Student: What surface does this nanobody cover on its target, a KTSC domain-containing protein from Flavobacteriaceae?

Target: MEKYSNKRGNSPITYFQIENNRIIVQFKEGKSYTYSHLKAGRHHVEQMKTLARTGSGLCAYITQNVRFKYD

Starting nanobody: QVQLAETGGGLVQPGGARTLSCAASESITSMNKLGWYRQAPGKPRELVAEITSSGKTTYGDSLKGRFTISRDNAANTVNLQMNNLAPEDTALYYCNALRVTTEYMRDYWGQGTQVTVSS

Predicted complex (target, then binder):
């Protein structure tokens, strides 16, 4: 898993793992969520990959667009 | 643990109105989003309305214009005004709250309140 930069310092996200058709997001409490092309949709997953690599805005994106769309 | 309690459900005639209320065991000002969802028998749960801490509202695609979500910080409730009810609105209505801190992202759900619109 790759470390989330957390550029603003206020996100609960700690790590992520990018795979071709999904992204796995790990939170500081230890829980992980998987967002797949199938369940969350390709466009959301690809945007999440971008935000994960940027290190800002990923948690807000999840809560706004894919809140319950994890595996 | 945040507890949510819905009230205001019951039987209503077509064309009628109803207000649902959701009381929270902790301050709703600590929640990033508050909302109402519904589930009819044999259907998936769907968004009815949500309101952010800044007051921005979002409604389900087919419900815009008939339903209004509001929050009352003094009463510590989130409310759903439903107007012009139809049999298609018959469902179990759930209150939901989202809290995001520097430690976690967590959803809280109420037990639900039944709204039944007579056919």
């Amino acid at each position: 898993m790759e470390k989330y930069s957390n550029k603003r310092g206020n996100s609960p996200i700690t790590y992520f793992q990018i795979e071709n058709n999904r992204i796995i997001v790990q939170f500081k409490e230890g829980k992980s969520y998987t967002y797949s092309h199938l369940k969350a949709g390709r466009h959301h997953v690809e945007q999440m990959k971008t935000l994960a690599r940027t290190g800002s805005g990923l948690c807000a994106y999840i809560t706004q667009n894919v809140r319950f769309k994890y595996d | 643990q945040v507890q949510l309690a819905e009230t205001g459900g019951g039987l209503v005639q077509p064309g009628g109105a109803r207000t649902l209320s959701c009381a929270a065991s902790e301050s709703i000002t600590s929640m990033n989003k508050l909302g109402w969802y519904r589930q009819a028998p044999g259907k998936p749960r769907e968004l009815v309305a949500e309101i952010t801490s800044s007051g921005k509202t979002t409604y389900g695609d087919s419900l815009k214009g008939r339903f209004t979500i509001s929050r009352d910080n003094a009463a510590n409730t989130v409310n759903l005004q439903m107007n012009n009810l139809a049999p298609e609105d018959t469902a179990l209505y759930y209150c939901n709250a989202l809290r995001v801190t520097t430690e976690y992202m967590r959803d809280y759900w109420g037990q639900g309140t039944q709204v039944t619109v007579s056919s």

Tutor: It covers a helix bearing Ile62 and Thr63, a strand bearing Phe27, and loops carrying Pro12, Lys28, Glu29, Arg67 and Phe68. The binder's CDR3 makes most of the contacts. Numbering runs sequentially along each chain, not by an antibody scheme. Every structure and outcome here is computed, not measured.

Student: Each step modifies the template, the best design so far. Is there any binding penalty from leucine 98 to phenylalanine, tyrosine 104 to methionine and aspartate 107 to alanine?

Tutor: None; the prediction is a bonus, and this becomes the template. In CDR3, Phe98 lies against target Thr63 and Arg67 as leucine does, and Met104 keeps the contact with target Glu29. Ala107 gives up a salt bridge to target Arg67 but still touches Phe68. Elsewhere, binder Lys33 and Asn96 trade hydrogen bonds for packing on target Arg67 and Phe68, respectively. A less polar face may suit this patch, though the credit is shared.

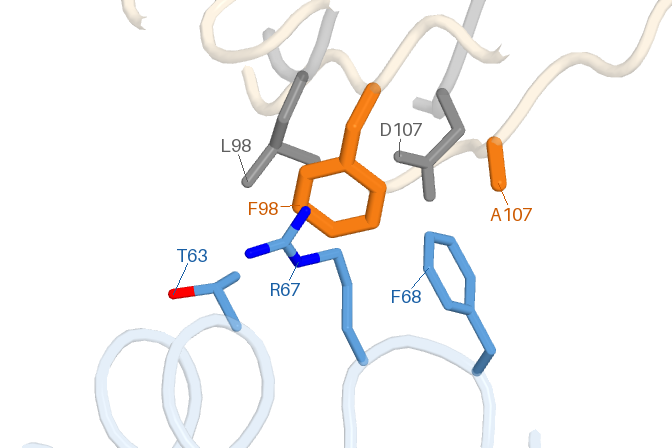
Leucine 98 to phenylalanine and aspartate 107 to alanine by target Thr63, Arg67 and Phe68, with old side chains gray, new ones orange and target residues blue. In every panel, a dashed line is a polar contact in that particular model; the description keeps to bonds found in a majority of the models.

Student: Do threonine 102 to isoleucine and arginine 106 to lysine weaken or strengthen binding?

Tutor: They weaken predicted binding greatly, leaving no reliable pose. In the template's CDR3, Thr102 only grazes the target around Asn10, Pro12 and Lys28, whereas Arg106 forms a salt bridge with target Glu29 and rests against Lys31. This step alone cannot divide the blame.

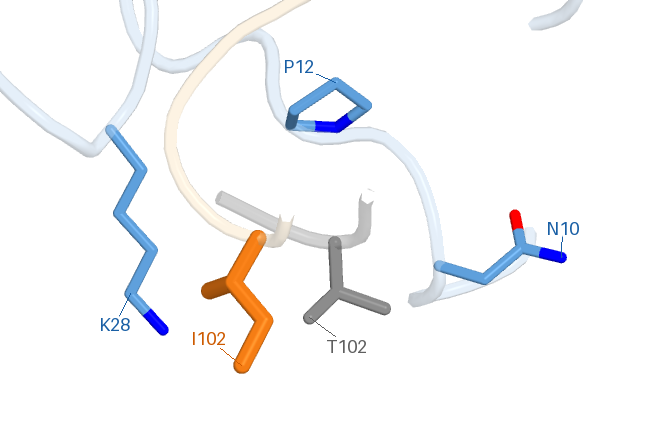
Threonine 102 to isoleucine, overlaid on the template's pose, near target Asn10, Pro12 and Lys28.

Student: With just arginine 106 to lysine, does the variant bind less well than the template?

Tutor: Yes, far less well in the model, again without a trustworthy pose. Lysine keeps the charge, so the bridge to target Glu29 probably depends on arginine's longer reach and flat, hydrogen-bonding guanidinium group.

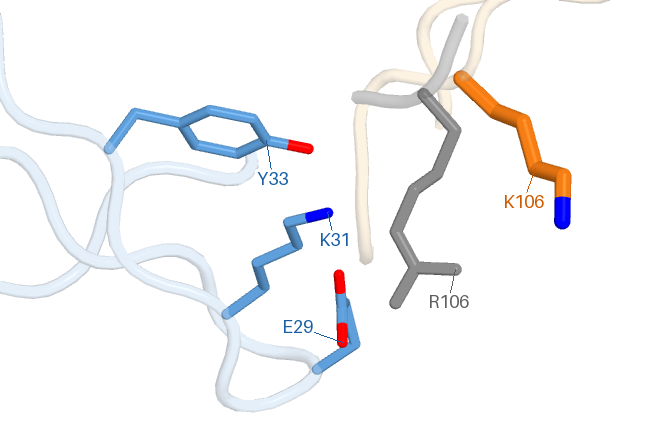
Arginine 106 to lysine beside target Glu29, Lys31 and Tyr33.

Student: Claim: methionine 104 to histidine with methionine 105 to isoleucine leaves binding about equal. True or false?

Tutor: False; predicted binding is much worse, and the placement becomes uncertain. Binder Met104 normally touches target Glu29. Its neighbor Met105 nestles against target Phe27, Tyr33 and Ile62, with a backbone hydrogen bond to Tyr33. Branched isoleucine may fit there less well than flexible methionine, but histidine could also be responsible.

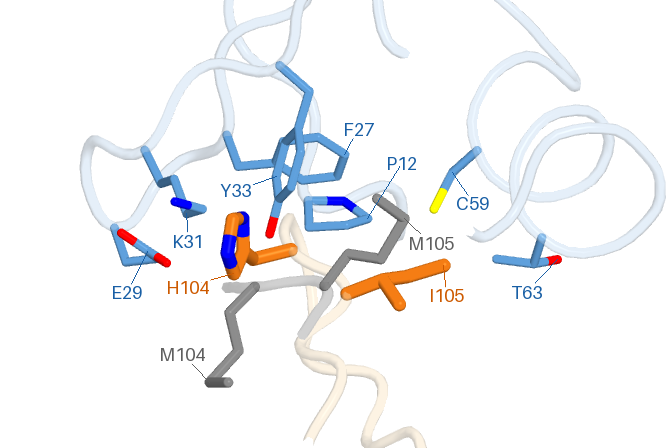
Methionine 104 to histidine and methionine 105 to isoleucine, overlaid on the template's pose, near target Phe27, Glu29 and Tyr33.

Student: How does glutamate 50 to aspartate alter the interaction?

Tutor: The computed interaction is sharply diminished, with no dependable pose. Glu50, in CDR2, forms a salt bridge with target Arg67. Aspartate has the same charge but is one carbon shorter, and presumably cannot reach as well.

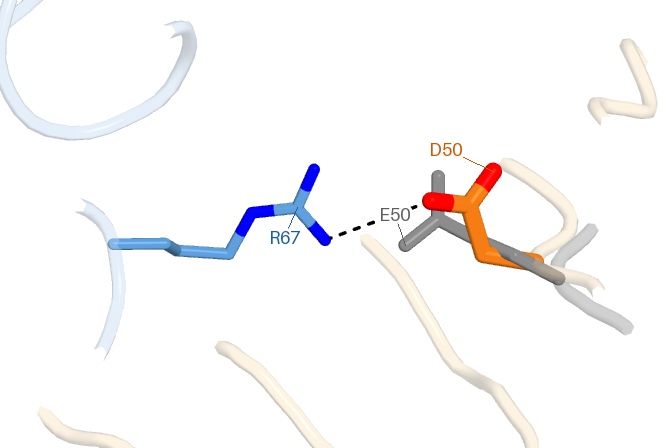
Glutamate 50 to aspartate beside target Arg67.

Student: Is binding better after asparagine 96 to tryptophan, or not?

Tutor: Not. It is predicted to be far worse, and no convincing complex emerges. Asn96, at the base of CDR3, sits against target Phe68, as do framework Tyr37 and Trp109. Another large ring may overcrowd that spot.

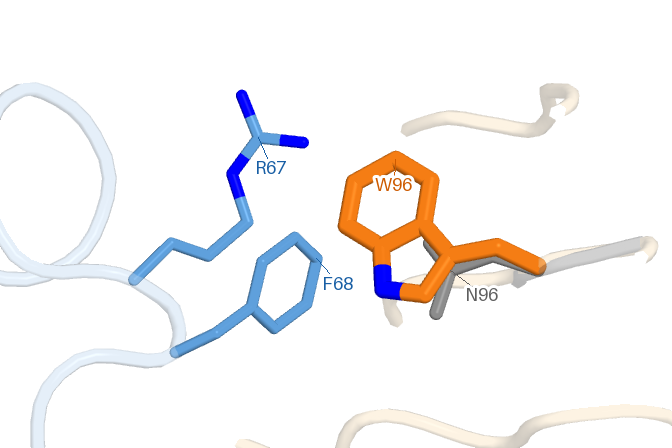
Asparagine 96 to tryptophan, overlaid on the template's pose, by target Arg67 and Phe68.

Student: Any penalty from asparagine 96 to tyrosine, phenylalanine 98 to leucine and arginine 106 to tyrosine?

Tutor: Yes, a heavy predicted penalty, with the docking unresolved. The template uses these positions to meet target Phe68, Thr63, Arg67 and Glu29. Tyrosine cannot replace the salt bridge at 106 and may be too bulky at 96, so we learn little about restoring leucine.

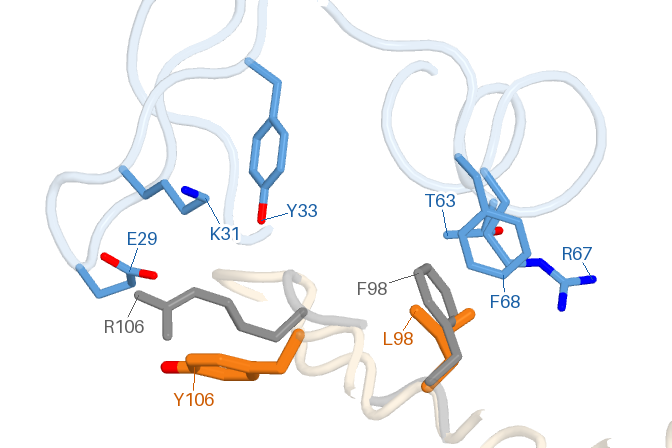
Arginine 106 to tyrosine and phenylalanine 98 to leucine, overlaid on the template's pose, near target Glu29, Thr63 and Arg67.

Student: Do asparagine 96 to glycine and threonine 101 to lysine strengthen or weaken binding?

Tutor: They weaken it severely in the prediction, which settles on no pose. Glycine removes the side chain facing target Phe68 and may loosen CDR3. Binder Thr101 only brushes target Pro12, although lysine's effect there is not isolated.

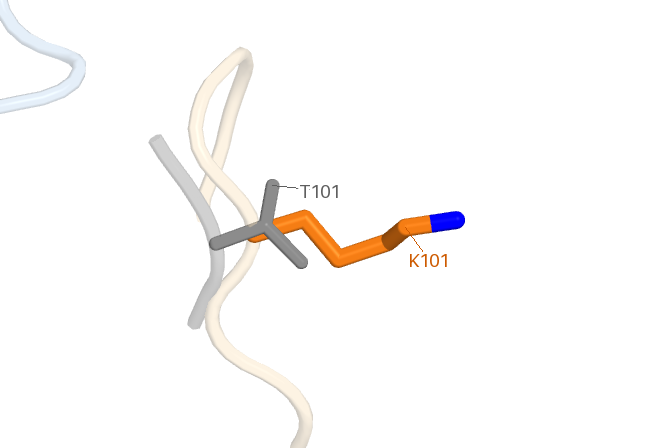
Threonine 101 to lysine, overlaid on the template's pose, with no target residue close enough to draw.

Student: With valine 100 to tryptophan and methionine 104 to valine, does it bind less well?

Tutor: Yes, much less well by prediction, and its position is unclear. Binder Val100 lies just at the edge of contact with target Pro12, Cys59 and Thr63. Tryptophan may overfill that gap, or the shorter Val104 may lose touch with target Glu29.

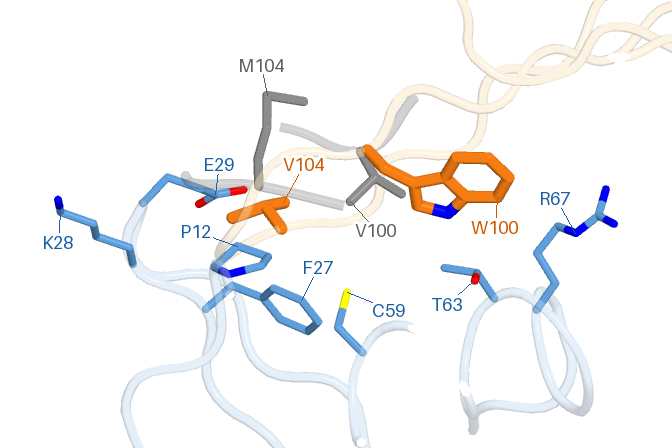
Valine 100 to tryptophan and methionine 104 to valine, overlaid on the template's pose, near target Pro12, Glu29, Cys59 and Thr63.

Student: True or false: threonine 29 to leucine with glutamate 103 to tyrosine binds about as well as the template?

Tutor: False; it is predicted to bind better, and both substitutions carry forward. Binder position 29, in CDR1, has no lasting target contact either way. Tyr103, in CDR3, lies against target Lys28 and Glu29, where glutamate packs only on Lys28. The backbone hydrogen bond to Glu29 stays, while binder Thr102 takes over bonding to Lys28. Wider packing and one less negative charge near Glu29 plausibly help, but Leu29 may contribute indirectly.

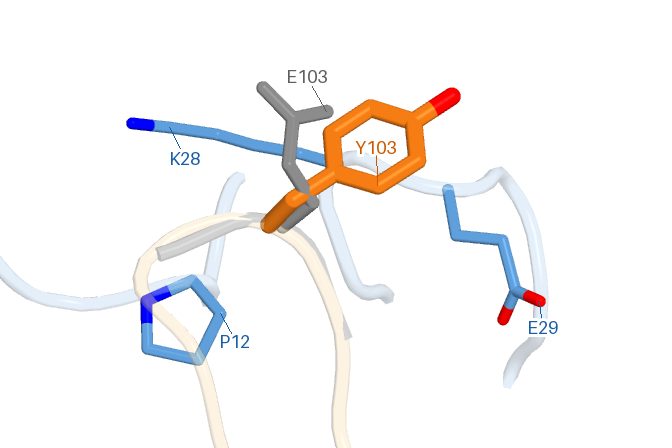
Glutamate 103 to tyrosine by target Pro12, Lys28 and Glu29.

Student: How do lysine 33 to proline, glutamate 50 to glutamine and asparagine 96 to histidine alter the interaction?

Tutor: They diminish the modelled interaction drastically, leaving no credible arrangement. Lys33, in CDR1, leans on target Arg67 despite their like charges, and proline could distort the backbone there. Glutamine cannot keep the salt bridge to Arg67, and histidine changes the partner of target Phe68. Any of these could matter.

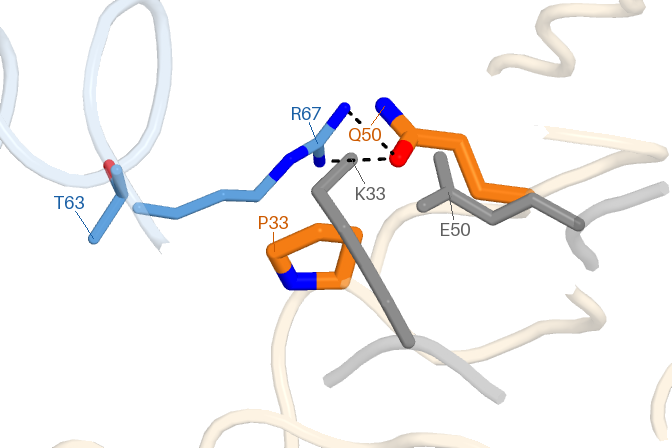
Lysine 33 to proline and glutamate 50 to glutamine near target Thr63 and Arg67.

Student: Is binding better after glutamate 50 to tyrosine, phenylalanine 98 to glutamate and arginine 106 to histidine?

Tutor: No, it is computed to be far worse, without a reliable pose. The side chains bridging to target Arg67 and Glu29 are replaced, as is the ring covering Thr63 and Arg67. A new acid at 98 apparently cannot compensate.

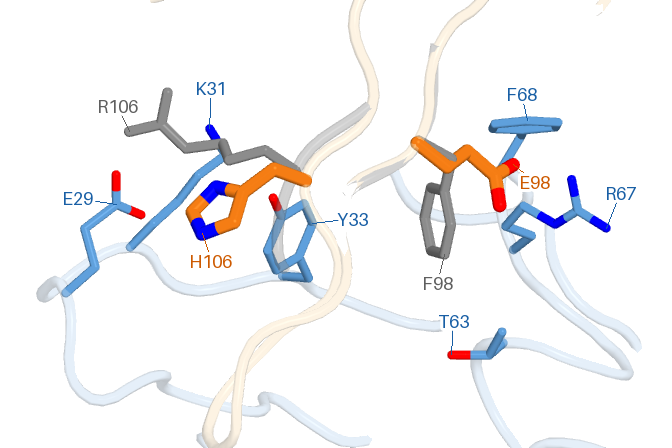
Arginine 106 to histidine and phenylalanine 98 to glutamate, overlaid on the template's pose, near target Glu29, Thr63 and Arg67.

Student: Any penalty from tyrosine 103 to isoleucine?

Tutor: Essentially none is predicted, and no bonus either, so tyrosine stays. Isoleucine also rests on target Lys28 and Glu29. Its backbone bonds to both, while binder Thr102 loses its bond to Lys28. An aromatic ring seems unnecessary here.

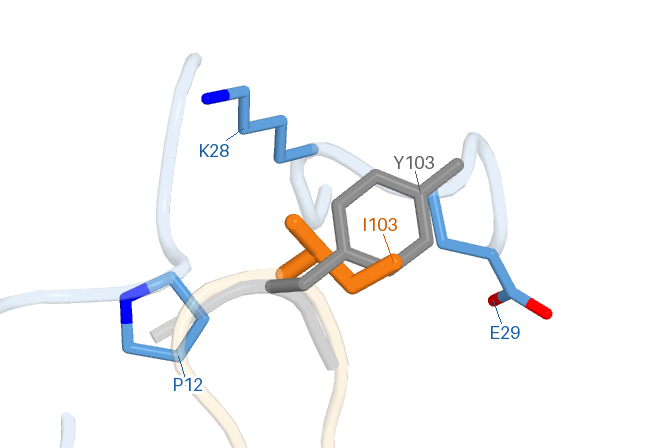
Tyrosine 103 to isoleucine by target Pro12, Lys28 and Glu29.

Student: Do threonine 101 to serine and arginine 106 to proline weaken or strengthen binding?

Tutor: They weaken predicted binding greatly, and the pose becomes indeterminate. Binder Thr101 hardly meets target Pro12, so proline is the likelier cause: it removes the bridge to target Glu29 and constrains the backbone.

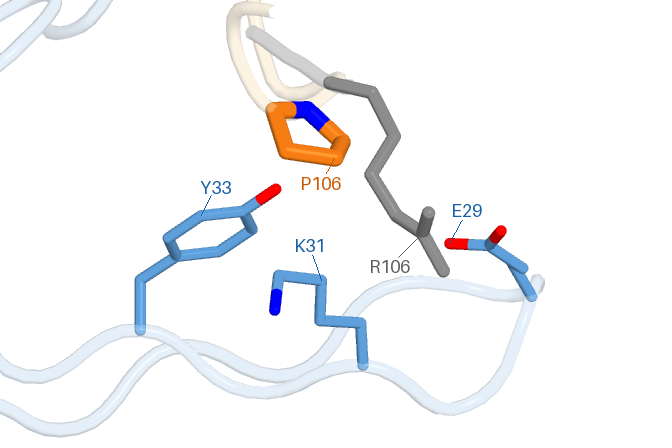
Arginine 106 to proline, overlaid on the template's pose, near target Glu29, Lys31 and Tyr33.

Student: With glutamate 50 to glutamine, tyrosine 103 to phenylalanine and alanine 107 to valine, does it bind less well?

Tutor: Yes, far less well in the model, with no well-defined complex. Losing the charge that pairs with target Arg67 is my main suspect, since binder position 103 tolerates isoleucine. Valine could also crowd target Phe68.

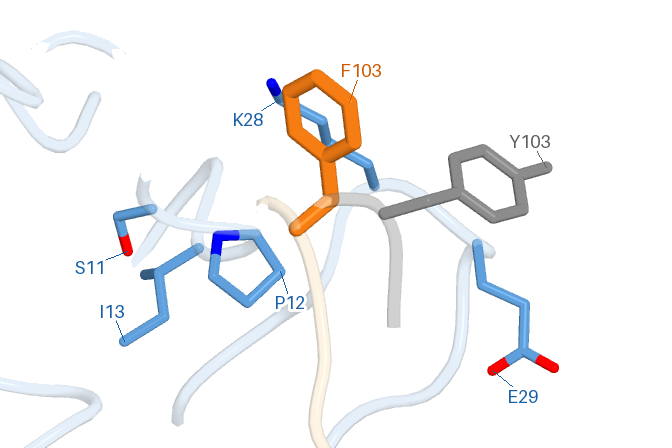
Tyrosine 103 to phenylalanine, overlaid on the template's pose, near target Pro12, Lys28 and Glu29.

Student: Claim: asparagine 96 to histidine alone leaves binding about equal. True or false?

Tutor: False; predicted binding is much worse. Histidine still touches target Phe68, and the only contact lost is binder Thr102's backbone hydrogen bond to target Lys28. Step 13 loses that harmlessly, so the contacts don't explain the drop.

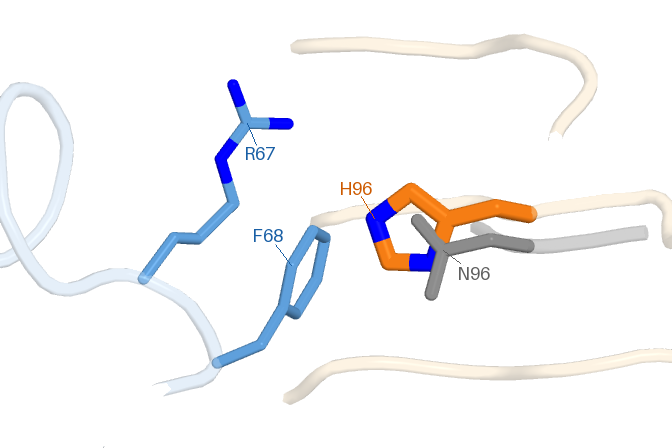
Asparagine 96 to histidine by target Arg67 and Phe68.

Student: How does valine 100 to leucine alter the interaction?

Tutor: The predicted interaction is enhanced, and this becomes the template. Valine only skims Cys59 and Thr63 on the target's helix, while leucine packs against Cys59. Its extra carbon probably closes a small nonpolar gap.

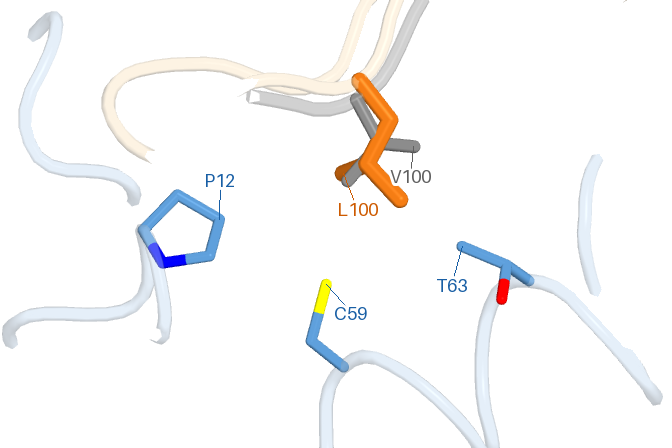
Valine 100 to leucine near target Pro12, Cys59 and Thr63.

Student: Is binding better after methionine 104 to tyrosine, or not?

Tutor: Not. The prediction is worse, so methionine stays. Both touch target Glu29, but with tyrosine, binder Arg106 loses its packing on target Lys31 and gains a hydrogen bond to Tyr33. Flexible methionine may let its neighbors settle better.

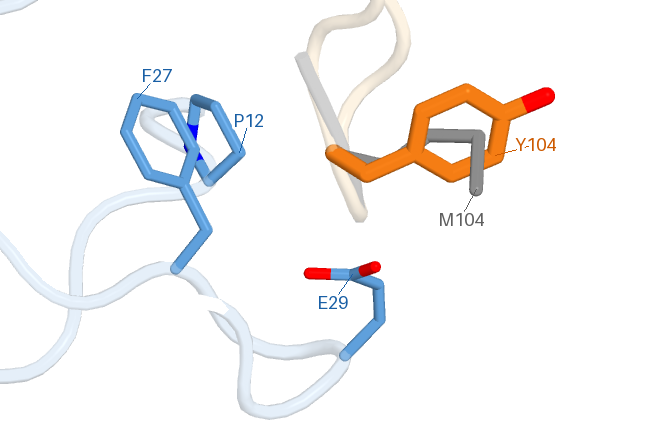
Methionine 104 to tyrosine near target Pro12, Phe27 and Glu29.

Student: Any penalty from tyrosine 103 to lysine and alanine 107 to leucine?

Tutor: Yes, a large predicted one. Lys103 has backbone bonds to target Lys28 and Glu29, but stops packing on Glu29 and brings a positive charge near Lys28. Leu107 reaches beyond target Phe68 to Arg67 and Tyr70, which might mean crowding. Either substitution could be at fault.

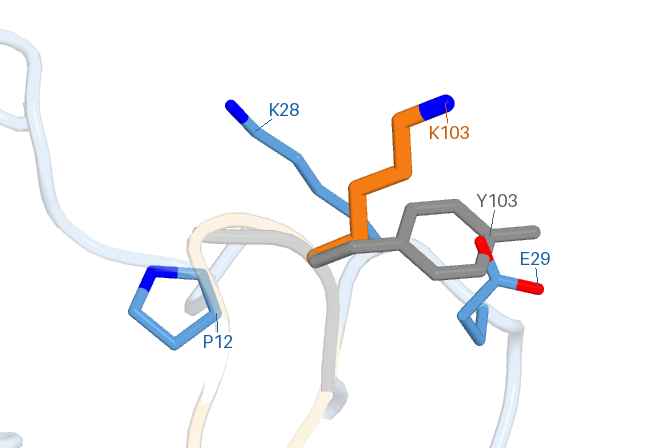
Tyrosine 103 to lysine by target Pro12, Lys28 and Glu29.

Student: Which design comes out best overall?

Tutor: The one from step 17, combining Leu29, Phe98, Leu100, Tyr103, Met104 and Ala107. It is predicted to bind far better than the start, with a confidently modelled interface.

Final nanobody: QVQLAETGGGLVQPGGARTLSCAASESILSMNKLGWYRQAPGKPRELVAEITSSGKTTYGDSLKGRFTISRDNAANTVNLQMNNLAPEDTALYYCNAFRLTTYMMRAYWGQGTQVTVSS

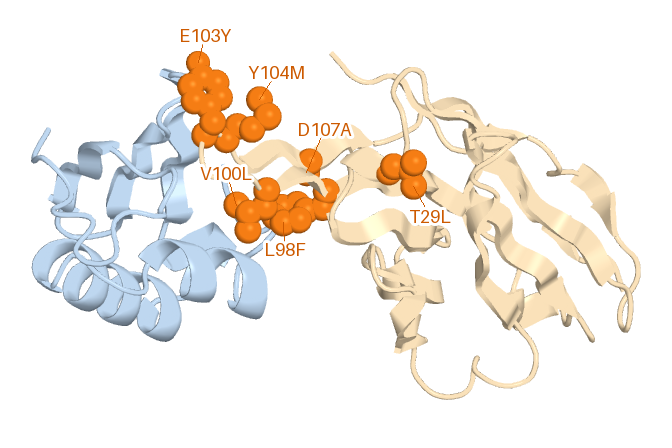
The whole final complex, with the target pale blue, the binder pale orange and side chains that differ from the start as orange spheres.

Student: So what does this target want from a binder?

Tutor: The predictions favor salt bridges of the right reach: binder Glu50 to target Arg67, and binder Arg106 to target Glu29. Even shorter side chains of the same charge fare badly.

Around those, they favor snug, mostly nonpolar packing. Leu100 meets target Cys59, tyrosine or isoleucine at 103 covers target Lys28 and Glu29, and methionine beats tyrosine at 104. The best design also keeps Phe98 on target Thr63 and Arg67, and Met105 against target Phe27, Tyr33 and Ile62, though neither is tested alone.

At target Phe68, they favor the binder's small Asn96 and Ala107 beside framework Tyr37 and Trp109. Avoid rings at 96, be wary of extra bulk at 107, and don't assume that more contacts mean better predicted binding.